# A nanobody against a Streptomyces DUF2267 protein

The nanobody covers a patch of loops and helix on a DUF2267 domain-containing protein from Streptomyces. This surface mixes acidic side chains, exposed backbone and nonpolar residues.

Target sequence: MRQKALAEEARVQAAKLAKVADAVRGALKKAAREQSTSSWATLRRRLGSALPRLSADEQIEVLYQVDRNTSPDEPLLSTLLPVNDPGIAPAFRKAAARLGVDLPDDPGDLRDALDADVQRLHDLWRHR

Starting nanobody: QVQLVESGGGLVQTGDSLRLSCAASGRTDSINAMGWFRQAPGKERELVAAIRWRDGKTYYADFAKGRFTISRDNAKNMLYLRMSSLKPEDTAVYYCAALLSLRGVDIPESYNYWGQGTQVTVSS

A model of the two together, with the target as the first chain:
């Protein structure tokens, strides 16, 4: 009974967050095509009710789902957030770790690597 | 643009050691990692070892662990691969490559710049 109820609750939550991740992914693709970056505040403003308030764990899950199907040889779309929004960096690091991305520990090294990946995202999406 | 030039390949015997070098030039400030890949005739290009450029974290293919050592000299923009206990199975063209992305350190298609390759032949 309890185990079945917990499984159903997890399934419903995953479906909700999958829809949220789809909306966030679409907004980040648009930012990449426009050669821009974004922030969580900008995403919430542009997406309205499609991006509700999320707990820290839910935020991590959404960022993970945004990129879970990103080709292994392509930069993460979610990279467009931490370069402009330091508040998202903890969630980004945890989502990236789940994706197998090995980020530098040093903040300066991380910033340099993120800047390089943003440039690659802009190049990749310029014609998509 | 980044240019990569390998050197140090050659013909050696089983059990020998060999050191490969790679000189990087051009706009090297955007490099996230550098790696050595190899390709034997009729086989796909595969990771040997990689090193994250800024902090020196290393990655090795299973066959390379314990026998090969990757290293770098950031001041000279040099990448090295010391290969020891060489076997006939190590015979391949060895390529130096530069990765600009945070992802794909073990995926050849992720690497943006490549050297011309240097032949390593290990005889019985």
């Amino acid at each position: 009974m309890r185990q079945k109820a917990l499984a159903e609750e997890a399934r419903v939550q995953a479906a909700k967050l999958a829809k949220v991740a789809d909306a966030v992914r679409g907004a980040l693709k648009k930012a990449a095509r426009e050669q821009s970056t974004s922030s969580w505040a900008t995403l919430r403003r542009r997406l309205g009710s499609a991006l509700p308030r999320l707990s820290a764990d839910e935020q991590i899950e959404v960022l993970y789902q945004v990129d879970r199907n990103t080709s292994p040889d392509e930069p993460l779309l979610s990279t467009l957030l931490p370069v402009n929004d330091p508040g998202i960096a903890p969630a980004f690091r945890k989502a990236a770790a789940r994706l197998g991305v090995d980020l530098p520990d040093d903040p300066g090294d991380l910033r340099d690597a993120l800047d390089a990946d943003v440039q690659r995202l802009h190049d990749l999406w310029r014609h998509r | 643009q980044v240019q990569l030039v390998e050197s140090g390949g050659g013909l050696v015997q089983t059990g020998d050691s060999l050191r490969l070098s790679c000189a990087a030039s051009g706009r090297t400030d955007s490099i996230n990692a550098m790696g050595w890949f190899r390709q034997a005739p009729g086989k796909e290009r595969e990771l040997v070892a990689a090193i994250r450029w800024r902090d020196g974290k290393t990655y090795y293919a299973d066959f390379a662990k314990g026998r090969f050592t990757i290293s770098r000299d950031n001041a000279k923009n040099m990448l090295y691969l010391r290969m020891s206990s060489l076997k006939p199975e190590d015979t391949a063209v060895y390529y130096c490559a530069a990765l600009l992305s945070l992802r794909g350190v073990d995926i050849p298609e992720s690497y943006n710049y490549w050297g011309q390759g240097t032949q390593v032949t290990v005889s019985s």

Residues are numbered sequentially along each chain, without an antibody numbering scheme. All structures here are computed, so every effect on binding is a prediction and not a measurement.

At the start, the binder's CDR2 loop gathers around target D102, while CDR3 reaches both the target loop from S71 to L76 and the helix bearing D117 and R120. Each variant is made from, and compared with, the best design so far, called the incumbent. Swaps always refer to the binder.

## Polar contacts across the CDRs

Consider S to G at position 30, K to E at position 57 and R to M at position 103, which together are predicted to worsen binding greatly. In the incumbent, S30 in CDR1 grazes target A116, K57 in CDR2 forms a salt bridge with target D102, and R103 in CDR3 hydrogen-bonds to the backbone of target S71 and E74. The variant has no reliable pose. Glutamate may repel the aspartate, and methionine cannot supply arginine's hydrogen bonds, but the three effects cannot be separated.

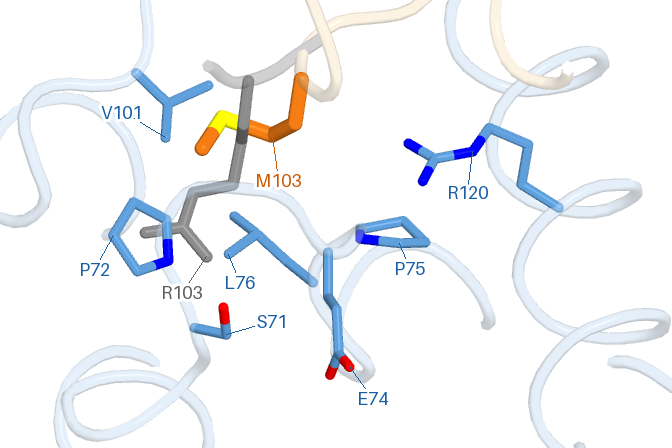
R to M at position 103 near target S71, P72, E74 and L76, with the old side chain gray, the new one orange and target residues blue. The close-ups each come from a single predicted structure, whose polar contacts are dashed; the text counts only contacts that most of the models share.

With S to A at position 101, predicted binding weakens. This CDR3 serine hydrogen-bonds to target D117. The variant cannot be placed with confidence, but alanine plausibly gives up that bond while being too small to offer much packing in return.

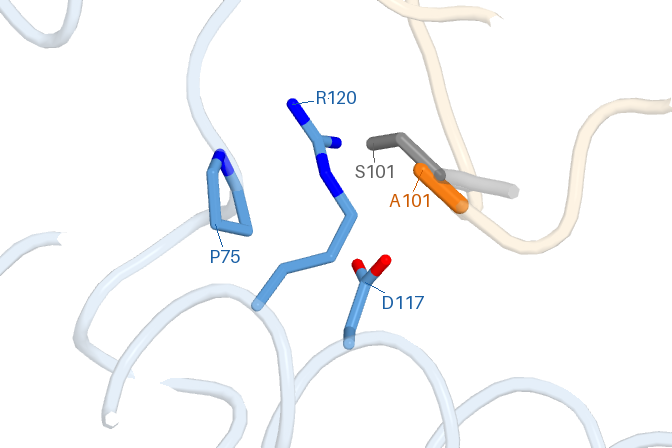
S to A at position 101, with target P75, D117 and R120.

For the variant with R to Y at position 52, the modeled strength of binding shrinks. Binder R52 pairs with the charge of target D102, hydrogen-bonds to its backbone and rests against target P104. Tyrosine's placement is uncertain, though a neutral ring cannot preserve the salt bridge.

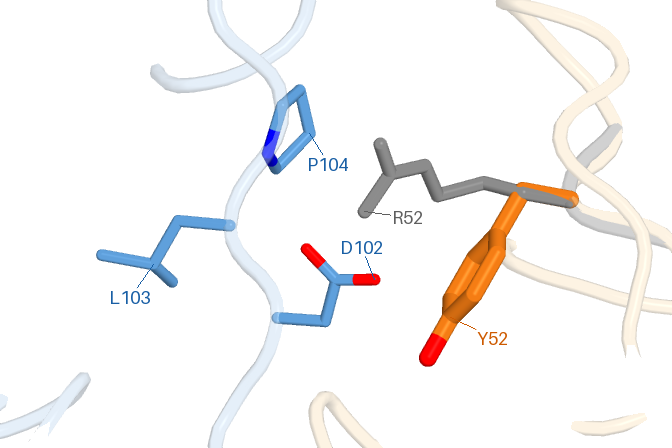
R to Y at position 52, overlaid on the incumbent's pose beside target D102, L103 and P104.

Consider K to H at position 57, which tends to worsen computed binding. No dependable pose emerges. Histidine is shorter than lysine and mostly uncharged, so it is probably a poorer partner for target D102. The starting design remains the incumbent.

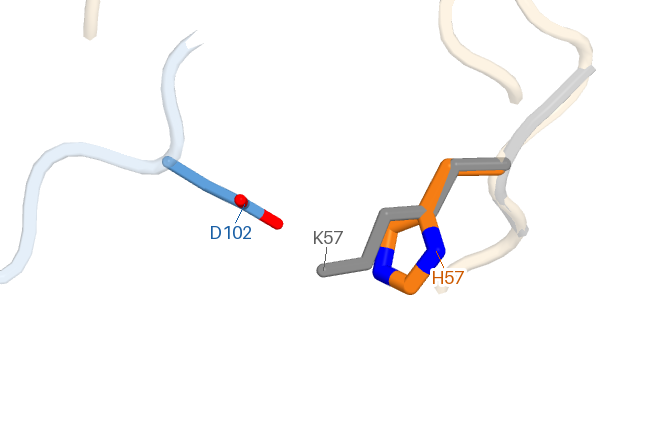
K to H at position 57, overlaid on the incumbent's pose beside target D102.

## CDR3 between the target's loop and helix

With L to G at position 100, S to H at position 101 and I to S at position 107, predicted binding improves greatly. Binder L100 leans on target R120, whereas glycine hydrogen-bonds to it through the backbone. Histidine trades serine's bond to target D117 for packing against target D73, E74, P75 and R120. Position 107 loses its faint touch on target P72 and D73.

The pose also shifts. Binder R52 gains a salt bridge to target D105 and a hydrogen bond to the backbone of target L103. Binder R103 leaves target V101 and gains a backbone-to-backbone bond with target D102. The benefit may come from this reseating, and no single swap can claim it. All three pass into the new incumbent.

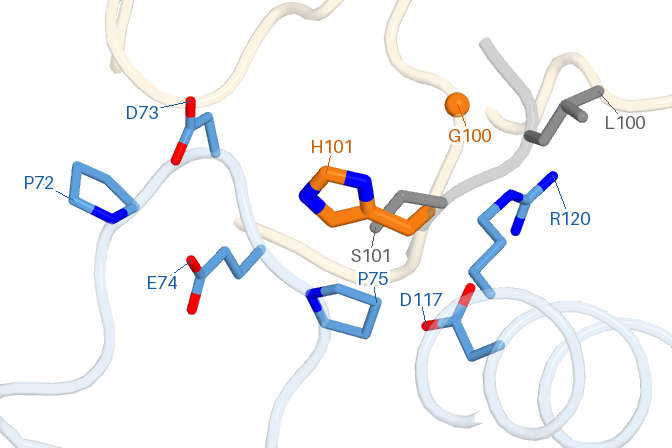
S to H at position 101 and L to G at position 100, with target D73, E74, P75, D117 and R120.

## Contacts around target D102 and P72

For the variant with Y to I at position 59 and S to G at position 110, the expected strength of binding shrinks sharply. Y59 in CDR2 touches and hydrogen-bonds to target D102, while isoleucine makes no lasting contact. S110 in CDR3 bonds to the backbone of target P72, while glycine only brushes P72 and D73. Binder R103 and N112 also lose bonds to the backbone of target D102 and D73, respectively. Either missing hydroxyl could contribute.

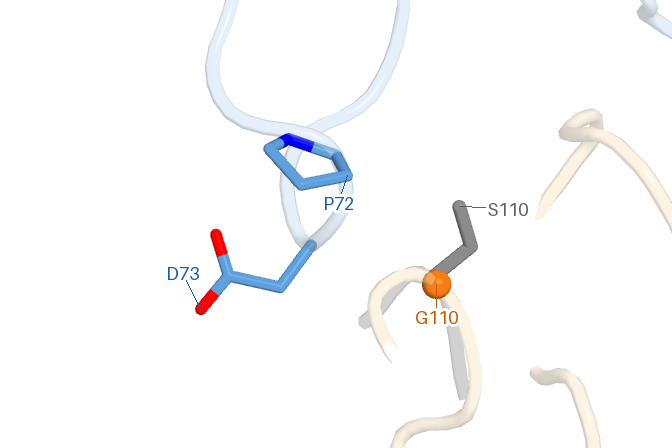
S to G at position 110, with target P72 and D73.

Consider R to Y at position 52 again, which in this incumbent is predicted to worsen binding greatly. The arginine now bridges target D102 and D105 and bonds to the backbone of target L103. Tyrosine again yields no trustworthy pose, suggesting that this acidic loop favors a positive partner.

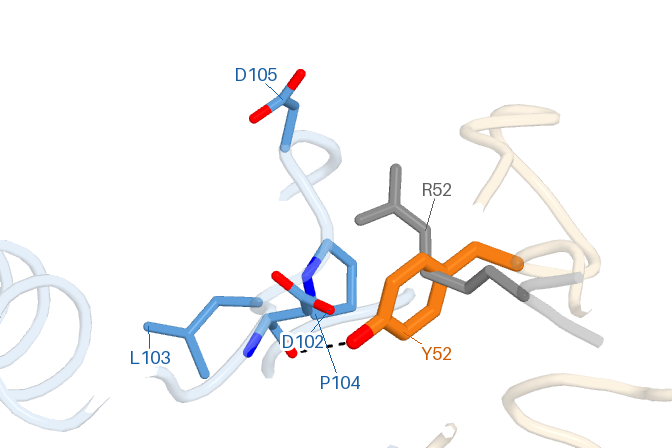
R to Y at position 52, with target D102, L103, P104 and D105.

## CDR3 along the target loop from S71 to L76

With H to V at position 101, modeled binding improves. Valine keeps the packing against target D73, E74 and P75 but no longer reaches target R120. Binder K57 regains its salt bridge to target D102, and binder R52 its bond to that residue's backbone. The R52 bridge to target D105 and the R103 backbone bond to target D102 disappear. A compact, branched side chain may let the binder settle more comfortably, and valine joins the incumbent.

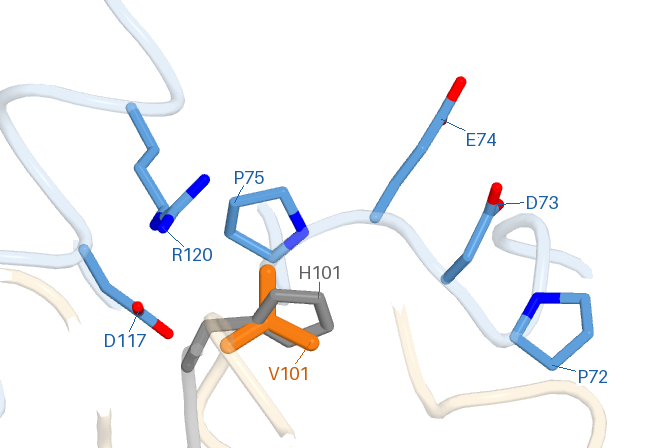
H to V at position 101, with target D73, E74, P75 and R120.

For the variant with V to Y at position 101, the predicted strength of binding shrinks. Tyrosine covers the same loop residues and adds target R120, while binder N112 loses its bond to the backbone of target D73. Like histidine, it may be bulkier than this space prefers, so touching more of the target need not help.

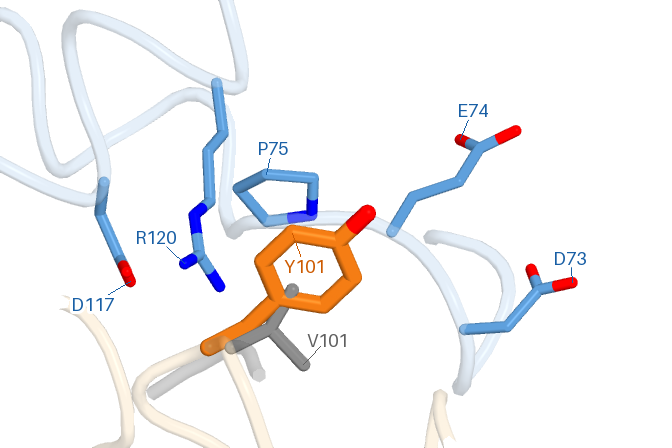
V to Y at position 101, with target D73, E74, P75 and R120.

Consider R to P at position 103, which is expected to worsen binding severely. Arginine bonds to the backbone of target S71 and E74 and lies against target P72 and L76. The variant's pose is unresolved, but proline has neither the reach nor the hydrogen-bond donors for this role.

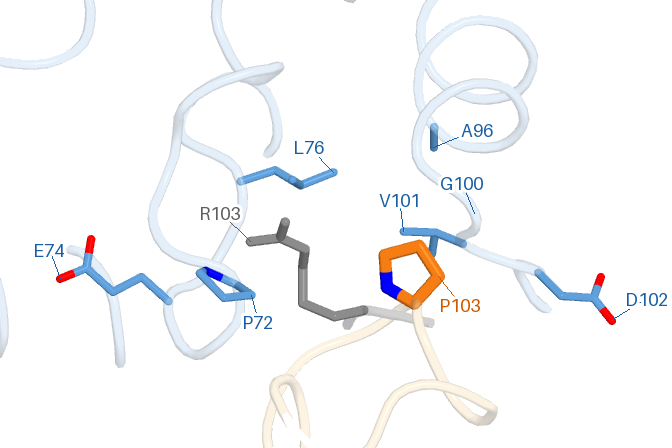
R to P at position 103, overlaid on the incumbent's pose near target P72, E74, L76 and V101.

With V to H at position 101, R to K at position 103 and N to K at position 112, computed binding weakens greatly. All three original residues engage the target loop around D73, and the variant finds no convincing pose. Keeping a positive charge at 103 is insufficient in this combination, although the other swaps may share the blame.

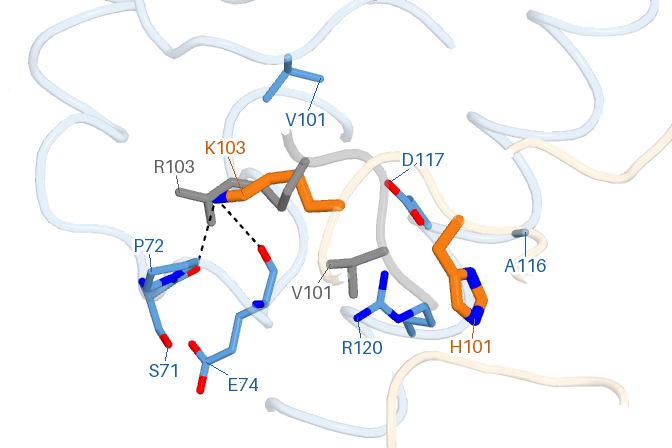
R to K at position 103 and V to H at position 101, with target S71, P72, E74, D117 and R120.

For the variant with Y to E at position 113, the predicted strength of binding persists. Neither residue at this CDR3 position makes a stable target contact. Binder N112 loses its bond to the backbone of target D73, which suggests that this bond is dispensable. The incumbent stays.

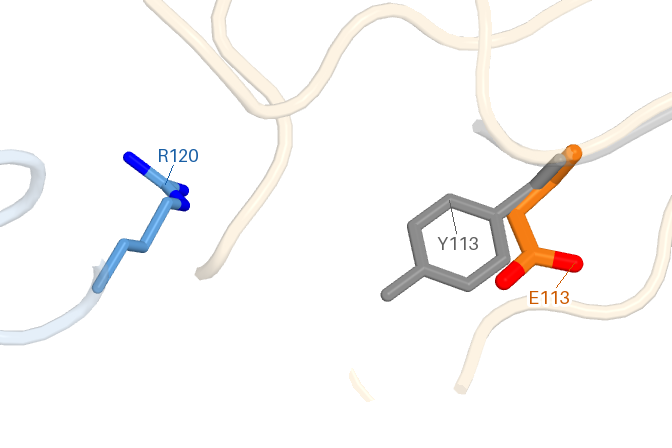
Y to E at position 113, with target R120.

Consider V to T at position 101, which tends to leave modeled binding alone. Threonine retains packing against target P75, though not D73 or E74. Its valine-like size and branching may be enough. The incumbent keeps valine.

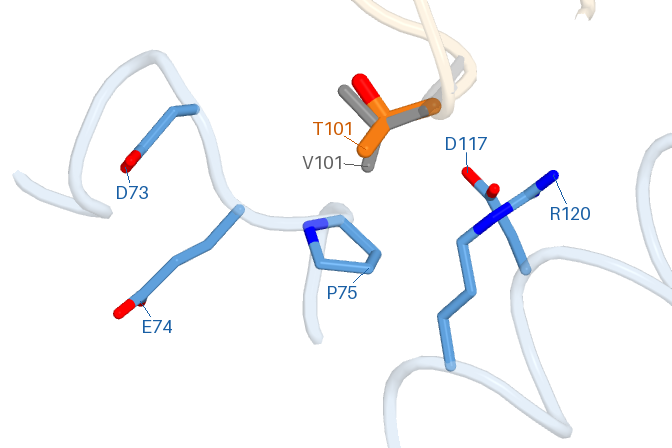
V to T at position 101, with target D73, E74 and P75.

## CDR3 beside target G100 and V101

With G to E at position 100 and G to P at position 104, predicted binding improves. Glutamate retains glycine's backbone hydrogen bond to target R120, with no salt bridge evident. Proline settles against target G100 and V101, which glycine only skims. Added packing and a stiffer CDR3 could explain the gain, but neither swap is tested alone. Both enter the incumbent.

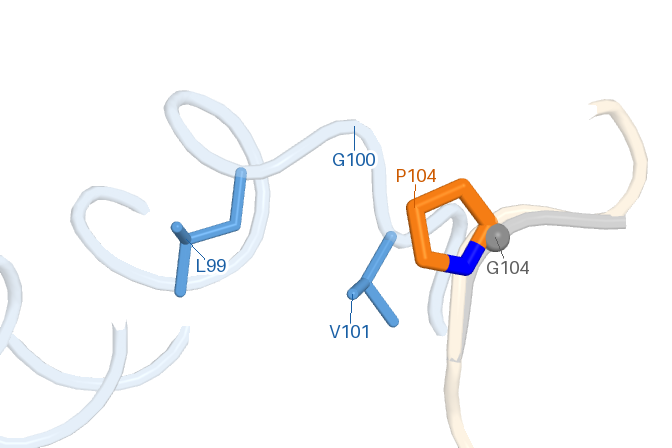
G to P at position 104, with target L99, G100 and V101.

For the variant with R to L at position 103, the computed strength of binding shrinks drastically. No reliable pose is found. Leucine could offer nonpolar surface to target P72 and L76, but its side chain cannot bond to the backbone of target S71 and E74, a likely reason for the loss.

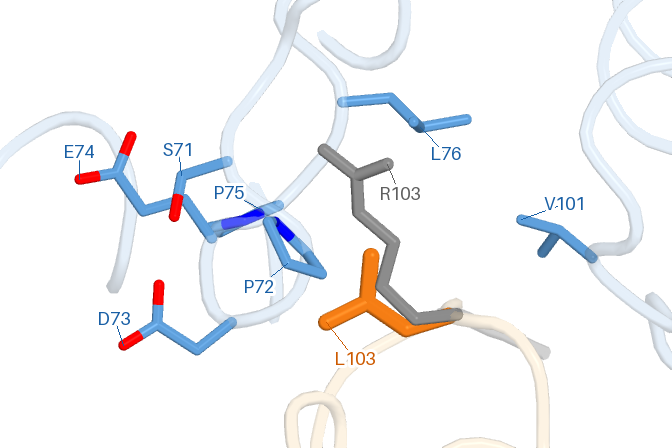
R to L at position 103, with target S71, P72, E74 and L76.

## The interface as a whole

The best design carries L to E at position 100, S to V at position 101, G to P at position 104 and I to S at position 107. It has a confidently modeled interface and is predicted to bind far better than the start.

Final sequence: QVQLVESGGGLVQTGDSLRLSCAASGRTDSINAMGWFRQAPGKERELVAAIRWRDGKTYYADFAKGRFTISRDNAKNMLYLRMSSLKPEDTAVYYCAALEVLRPVDSPESYNYWGQGTQVTVSS

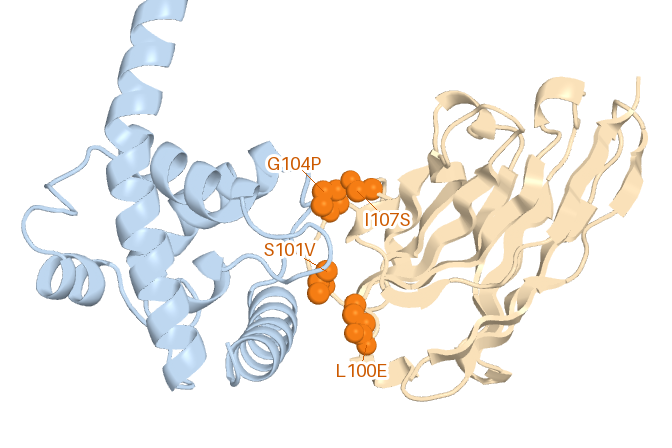
The final complex, with the target pale blue, the binder pale orange and side chains that differ from the start as orange spheres.

The predictions favor a binder that surrounds target D102 with positive charges at 52 and 57, probably helped by tyrosine at 59. They also favor arginine at 103, reaching the backbone of target S71 and E74. Binder L102 lies against target L103, A113, L114 and D117 in both the starting and final designs, although no swap tests it.

Between these anchors, the models prefer a compact, branched valine or threonine at binder position 101. They also favor a backbone bond from position 100 to target R120 and proline at 104, both supported only by combined swaps. What they disfavor is a bulky ring in place of valine at 101, removing the hydroxyls at 59 and 110 together, losing the positive charge at 52 or 57, and replacing the arginine at 103.